User: The target is a DUF1488 domain-containing protein from Burkholderiaceae: MQIMFPNEAPEYSGPDLTLAFPAMIDGERVECTITAAALEDHFGAASPRAEDMLNAFDHHRDRIEACARRLLSETRAQCLVLRSGYVRFVQAHGNAS

The starting antibody Fv, numbered sequentially along each chain: VH: QVQLQESGAEVMKPGASVKISCKATGYTSTSQNLEWMKQRPGGGLEYIGEINLRSGAAYYNEKFKGKATFTADTSSNTAYMQLSSLTSEDSAVYYCAREYGDNRYWGQGTTLTVSS VL: DIELTQSPATLSVTPGDSVSLSCRASQSVGIVLHWYQQKSHEPPRLLIKYVSTSLSGIPSRFSGSGSGTDFTLSINSVETEDFGMYFCGQELQSPITFGGGTKLEIK

Predicted structure:
């Protein structure tokens, strides 16, 4: 399984309180999302406002993608949501960067 | 540390609205998201949505859009859920909950009975 | 929405018995599945997170296993304090969803 993250701007969703960003798994596109709560708890977002979420994502994209890579390798899902609890779980179990 | 205290039981007539409160104590990190859950008799749990207590930003499960409305009072660290146009299907125990650290903490529950 | 189906609906046992509770997902949730215990007239409490990671203070007789779509909560040598409802829940995808529960009751 080859996982790659295109360097595309993430897409904000106010109704979902998420940012969406793409991954490619063996050449197929998969949607990853990260919640506002995860960005606030772990990546420095000051609020769930779009500007704050986008700034946090931009400053920590490598770390966010590392969490997504691990989740994608475990789930084989076509889409996923990175929540604060999963980011914390990865950090506690010794595989976080 | 984290404690969630909900308002008391409610008995309501069909067509009315009700407002349930959840006061959070034992503050956590920057995110202050508080979740709302519904539990019908027989045990089925449903996620209604969540609200950020600091900003008031809210996410709703599509199933509950138009039924539930979240508000927050940042000064008292209290979340509110209003349920509108009540029917017997709204009779349930309603929980607030919050993820903090490795745990999810739950309020004691608010029993809502809607009867004609 | 991802549907979680728990079986059996009710499990009647004698203290000391070992039991397994099943949770089956309508599509893969990977390891993003949690188990909750709810005693009568109490809120749920988180018992096991991410399939197999017990919370602090949870007795070692509780263990979880599975991945993808099939998950099991095992209780080795049930004690009287263990009777109640058990729910699985997933949060890989929105909205968060729960199983219908298994009632563990005294025989």
């Amino acid at each position: 399984m080859q996982i790659m993250f295109p360097n595309e701007a993430p897409e904000y969703s106010g109704p979902d309180l998420t940012l969406a960003f793409p991954a490619m798994i063996d050449g197929e596109r998969v949607e990853c999302t990260i919640t506002a709560a995860a960005l606030e708890d772990h990546f420095g977002a000051a609020s769930p406002r779009a500007e704050d979420m986008l700034n946090a994502f931009d400053h920590h994209r490598d770390r966010i993608e590392a969490c997504a890579r691990r989740l994608l390798s475990e789930t084989r899902a076509q889409c996923l949501v990175l929540r604060s609890g999963y980011v914390r779980f990865v950090q506690a179990h010794g595989n976080a960067s | 540390q984290v404690q969630l205290q909900e308002s008391g039981a409610e008995v309501m007539k069909p067509g009315a609205s009700v407002k349930i409160s959840c006061k959070a104590t034992g503050y956590t990190s920057t995110s202050q998201n508080l979740e709302w859950m519904k539990q019908r008799p027989g045990g089925g749990l449903e996620y209604i949505g969540e609200i950020n207590l600091r900003s008031g930003a809210a996410y709703y499960n599509e199933k509950f859009k138009g039924k539930a409305t979240f508000t927050a009072d940042t000064s008292s660290n209290t979340a509110y859920m209003q349920l509108s146009s009540l029917t017997s299907e709204d009779s349930a125990v309603y929980y607030c909950a919050r993820e903090y650290g490795d745990n999810r903490y739950w309020g004691q529950g608010t029993t809502l009975t809607v009867s004609s | 929405d991802i549907e979680l189906t728990q079986s059996p609906a009710t499990l009647s046992v004698t203290p000391g018995d070992s039991v397994s509770l099943s949770c089956r997902a309508s599509q893969s949730v990977g390891i993003v599945l949690h188990w909750y215990q709810q005693k009568s007239h109490e809120p749920p409490r988180l018992l096991i997170k991410y399939v197999s990671t017990s919370l602090s203070g949870i007795p070692s007789r509780f263990s979880g296993s599975g991945s993808g779509t099939d998950f099991t909560l095992s209780i080795n040598s049930v004690e009287t304090e263990d009777f109640g409802m058990y729910f699985c829940g997933q949060e890989l995808q929105s909205p968060i969803t729960f199983g219908g529960g298994t009632k563990l009751e005294i025989k």

Reply: All structures and binding outcomes here are predicted, not measured.

User: Heavy R54 grazes target A46, while light L92 packs against target L71, T75 and L80 and hydrogen-bonds backbone to backbone with V81. Would heavy R54K + light L92Q outcompete the parent?

Reply: No, it is predicted to lose. Heavy K54 makes no lasting contact, and light Q92 only skims target A77 and C79 to V81. Glutamine probably suits this hydrophobic patch poorly, though either mutation could be responsible.

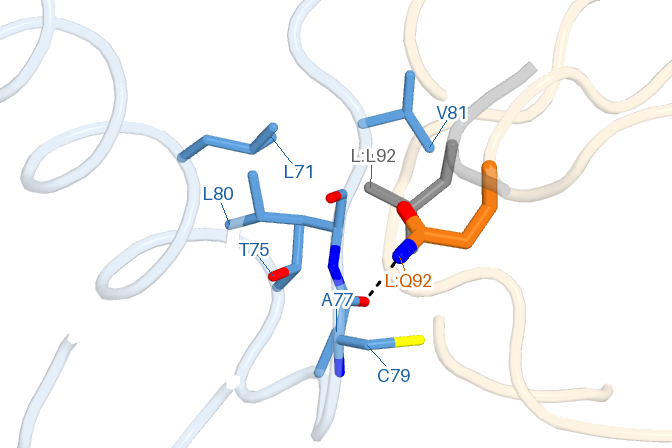
Light L92Q near target L71, L80 and V81, with the old side chain gray, the new orange and target residues blue. The close-ups each come from a single predicted structure, whose polar contacts are dashed; the description keeps to bonds found in a majority of the models.

User: Heavy S31 touches target A37 and E40 and hydrogen-bonds to D41; light G30 brushes target E74 and T75. Does heavy S31F + light G30D tighten or loosen the modelled complex?

Reply: It loosens it greatly, leaving no reliable pose. Bulky phenylalanine or an acid near target E74 might interfere, but that is conjecture.

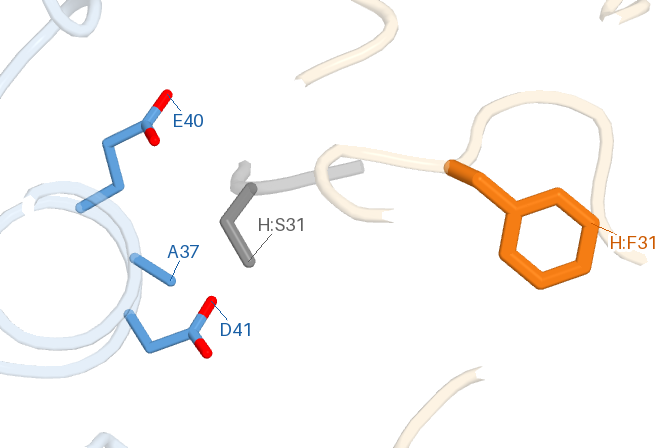
Heavy S31F, overlaid on the parent's pose, with target A37, E40 and D41.

User: Heavy A57 rests against target L17 and P48. Would heavy A57D be a stronger or weaker candidate?

Reply: Weaker, the prediction suggests. The same contacts persist, so they don't explain it; placing a charge against nonpolar residues may carry a cost.

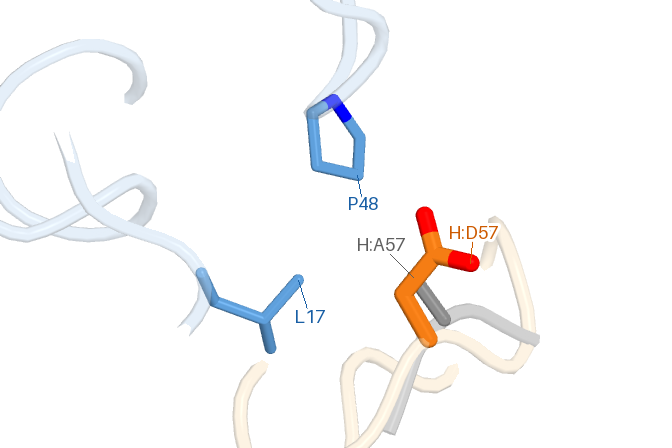
Heavy A57D with target L17 and P48.

User: Heavy N52 hydrogen-bonds to target E40, and light E91 lies against target R83. Would heavy N52S + light E91D beat the parent?

Reply: No, it is expected to lose. Light D91 keeps target R83, adding a bond through its own backbone, but heavy S52 merely grazes target L17. Heavy Q32 gains hydrogen bonds while packing is lost elsewhere. The shorter side chains may fit less well.

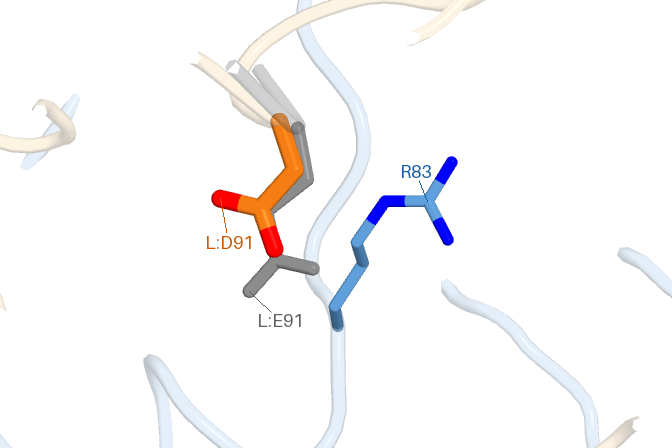
Light E91D with target R83.

User: Light I96 also packs against target R83. What does light I96V do to the modelled complex?

Reply: Essentially nothing, so the parent stays. Valine hardly reaches target R83, suggesting this contact contributes little.

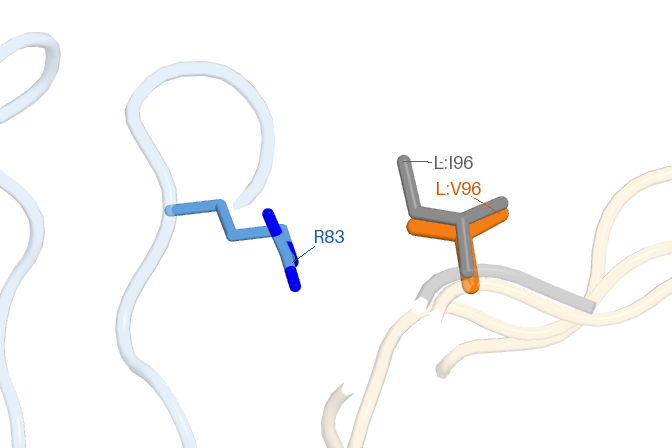
Light I96V with target R83.

User: Light S28 skims target T75, and light G30 skims target E74 and T75. Is light S28D + G30A a stronger or weaker candidate?

Reply: Stronger, by prediction, and it becomes the parent. Light D28 packs against target T75 and hydrogen-bonds to it and the R76 backbone. Light A30 nestles against target E74 and T75, though light L92 loses T75. Together they probably anchor a loosely engaged loop.

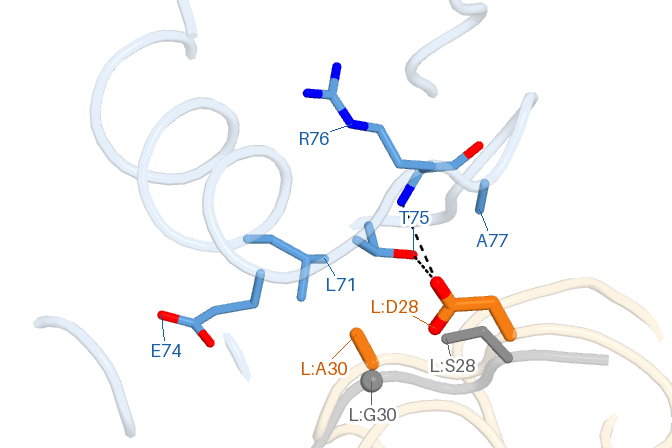
Light S28D + G30A with target E74, T75 and R76.

User: Heavy S29 just brushes target D41. Would heavy S29I outcompete the parent?

Reply: No, it is predicted to lose. Isoleucine finds no steady partner, and so small a contact change leaves the reason unclear.

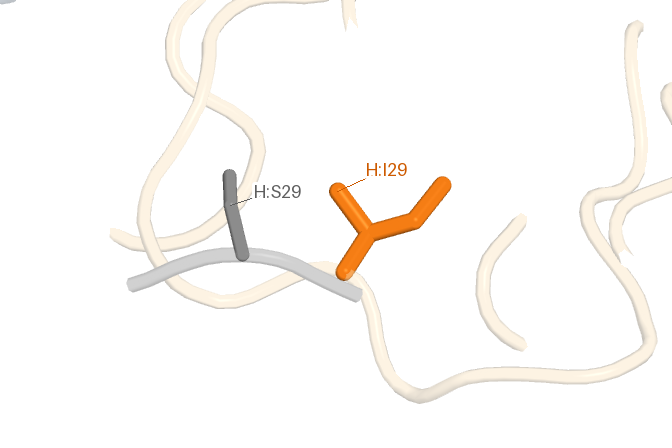
Heavy S29I, with the parent overlaid on the new pose and no target residue close enough to draw.

User: Heavy G101 bonds through its backbone to target R88, and light D28 holds target T75 and R76. Does heavy G101K + light D28M tighten or loosen the model?

Reply: It loosens it sharply. Heavy K101 keeps the bond and heavy D102 gains a salt bridge to target R88, but light M28 only grazes target E74, and light L92 loses target L80 and V81. Weakened light-chain anchoring is a plausible cause.

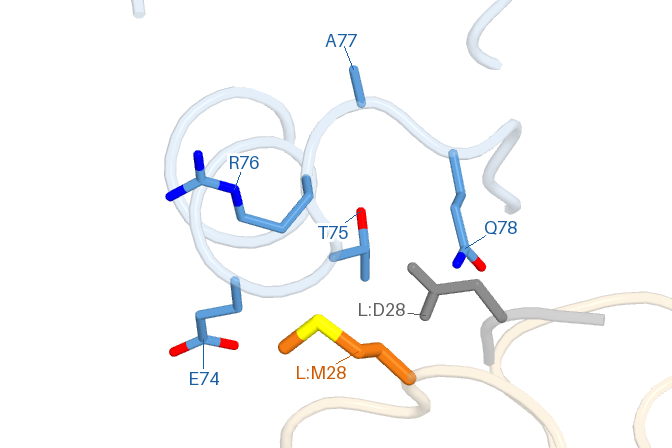
Light D28M with target E74 to Q78.

User: Heavy D102 scarcely touches target R88. Paired with a change at that same light D28, is heavy D102N + light D28S stronger or weaker?

Reply: Much weaker, the model suggests. Heavy N102 remains marginal, and light S28 loses the hydrogen bonds to target T75 and R76. That again points to light D28, although removing a charge near target R88 could also matter.

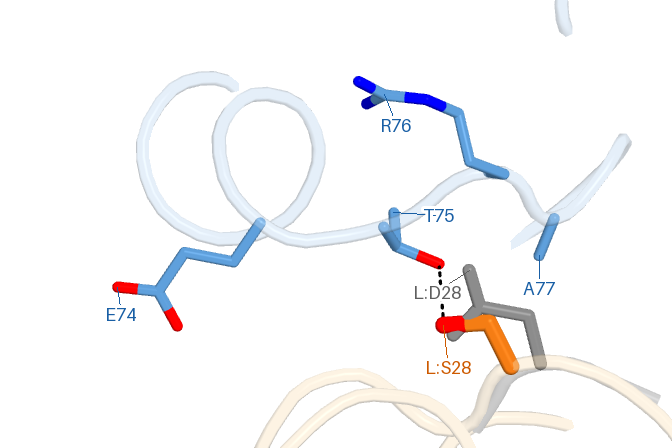
Light D28S with target E74 to A77.

User: Heavy S29 brushes target D41, and heavy E99 hydrogen-bonds to the target G85 backbone. Would heavy S29N + E99M outcompete the parent?

Reply: No, it is predicted to fall far behind, with no trustworthy pose. Methionine cannot replace glutamate's polar bonding, but changing heavy S29 hurts on its own too, so the blame is uncertain.

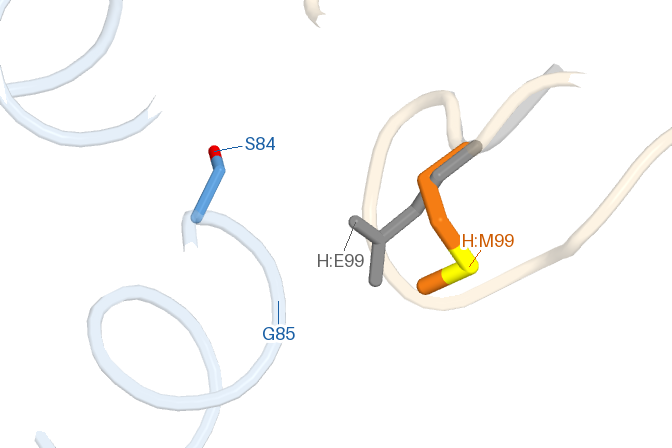
Heavy E99M, overlaid on the parent's pose, with target S84 and G85.

User: In this parent, heavy N52 only grazes target E40 and P48. Does heavy N52M tighten or loosen the modelled complex?

Reply: It tightens it, and the mutation is kept. Methionine packs against target A36, E40 and P48, probably because its long, flexible side chain fills space that asparagine and serine leave empty.

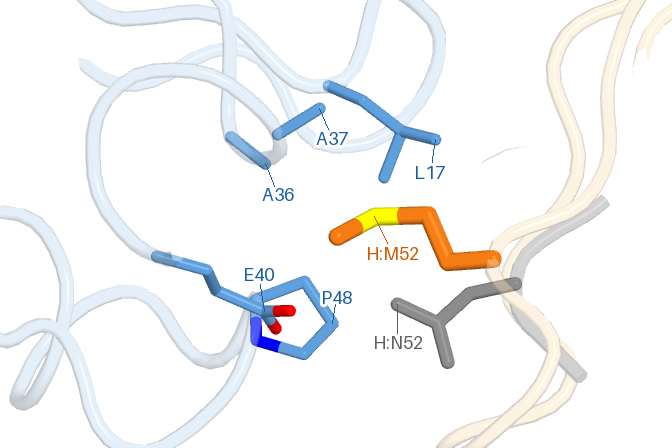
Heavy N52M with target A36, E40 and P48.

User: Heavy G101 has that backbone bond to target R88. Is heavy G101S stronger or weaker?

Reply: Neither; it is predicted to be equivalent and is not kept. Serine hardly contacts target R88, and heavy E99 loses its bond to target G85, so both bonds seem dispensable here.

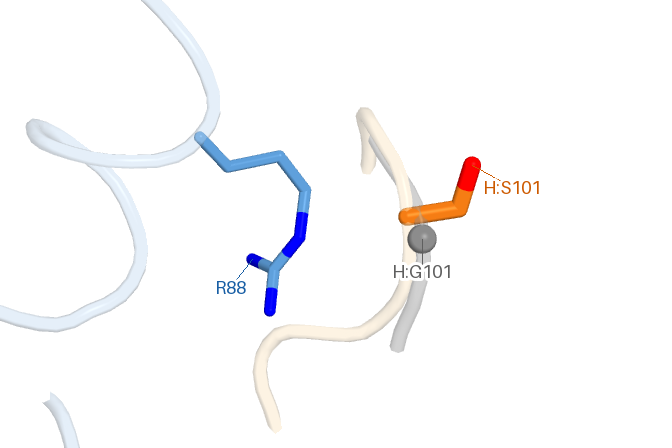
Heavy G101S with target R88.

User: Heavy S55 rests on target P48, and light S94 now only skims target V81 and R83. Would heavy S55E + light S94N beat the parent?

Reply: Yes, it is expected to, and both mutations carry forward. Light N94 hydrogen-bonds to target R83. Heavy E55 retains target P48 but sits near the like-charged E40. The new bond may explain the gain, though neither mutation is tested alone.

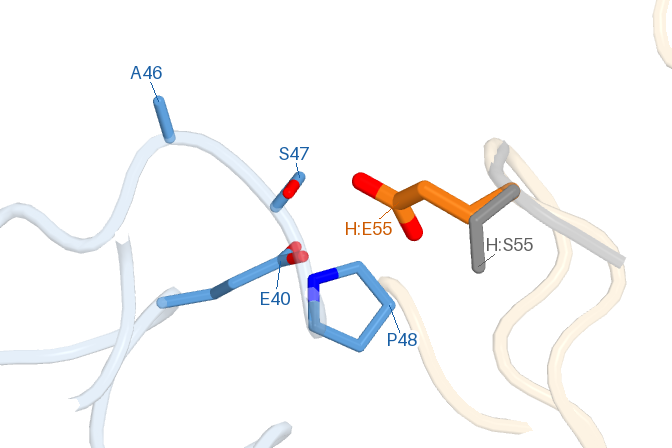
Heavy S55E with target E40 and P48.

User: Heavy N33 packs against target A37, and heavy A57 against target L17 and P48. How does heavy N33Q + A57D affect the modelled complex?

Reply: It is about unchanged, so the parent stands. Both positions keep their contacts. The earlier cost of heavy A57D may be offset by glutamine or by the altered parent; the contacts don't say.

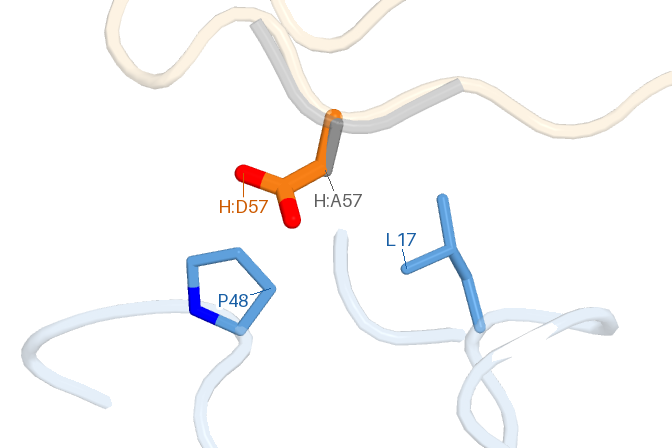
Heavy A57D with target L17 and P48.

User: Heavy R54 now forms a salt bridge with target E40, and light N94 bonds to target R83. Is heavy R54N + light N94L stronger or weaker?

Reply: Far weaker, by prediction. Heavy N54 loses steady contact, light L94 packs against target R83 without bonding, and heavy R104 ends up near that same positive charge. Losing two polar links probably explains much of it.

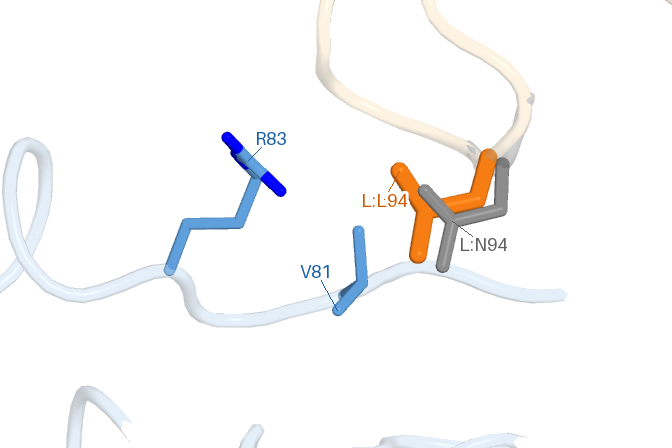
Light N94L with target V81 and R83.

User: Heavy N33 touches target A37, while light L92 packs against target L71 and L80 and pairs with the V81 backbone. Would heavy N33W + light L92V outcompete the parent?

Reply: No, it is predicted to lose heavily. Heavy W33 packs against target L17, A36, A37 and P48 and bonds to E40, but light V92 loses target L80. A new salt bridge joins heavy E55 to target R49, while those from heavy E35 to target R83 and heavy R54 to target E40 vanish. Tryptophan may displace its neighbours, and valine may be too short.

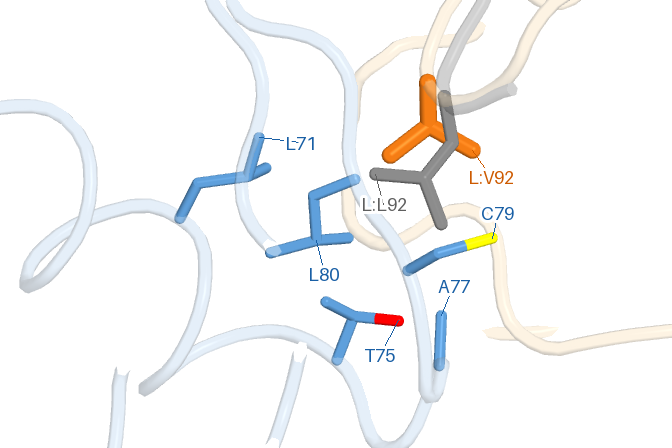
Light L92V with target L71 and L80.

User: Which design is best overall, and what does this target want?

Reply: The best carries heavy N52M + S55E and light S28D + G30A + S94N. It is predicted to bind far better than the start, with a confidently modelled interface: VH: QVQLQESGAEVMKPGASVKISCKATGYTSTSQNLEWMKQRPGGGLEYIGEIMLREGAAYYNEKFKGKATFTADTSSNTAYMQLSSLTSEDSAVYYCAREYGDNRYWGQGTTLTVSS VL: DIELTQSPATLSVTPGDSVSLSCRASQDVAIVLHWYQQKSHEPPRLLIKYVSTSLSGIPSRFSGSGSGTDFTLSINSVETEDFGMYFCGQELQNPITFGGGTKLEIK

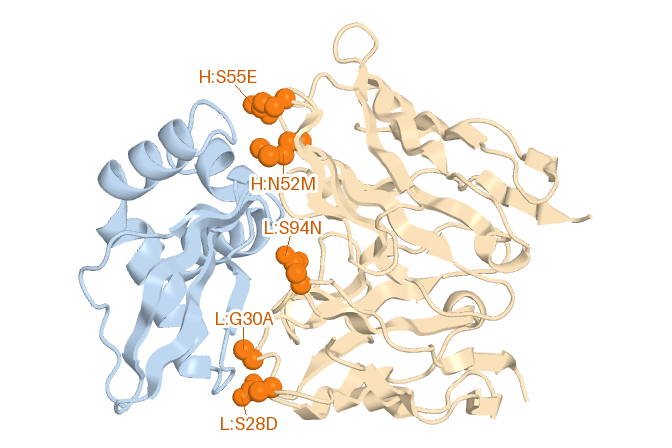
The final complex, with the target pale blue, the binder pale orange and changed side chains as orange spheres.

The predictions favor hydrophobic packing from methionine at heavy 52, against target A36, A37, E40 and P48, and leucine at light 92, against target L71 and L80. Light Y50 also packs against target Y86 and F89. Around target E74 to R76, they favor hydrogen-bonding aspartate at light 28 paired with small alanine at light 30.

Charged target residues call for polar partners. Target R83 meets heavy E35 and E50 and light E91 and N94, target R88 pairs with heavy E99, and target E40 with heavy R54. Heavy E55 is accommodated despite its charge, and light 96 and heavy 101 tolerate small changes.

The predictions argue against isoleucine at heavy 29 and, depending on the parent, aspartate at heavy 57. Less certainly, since these changes come in pairs, they discourage bulky aromatics at heavy 31 or 33, polar or shorter residues at light 92, and replacing light D28, light N94, heavy R54 or heavy E99.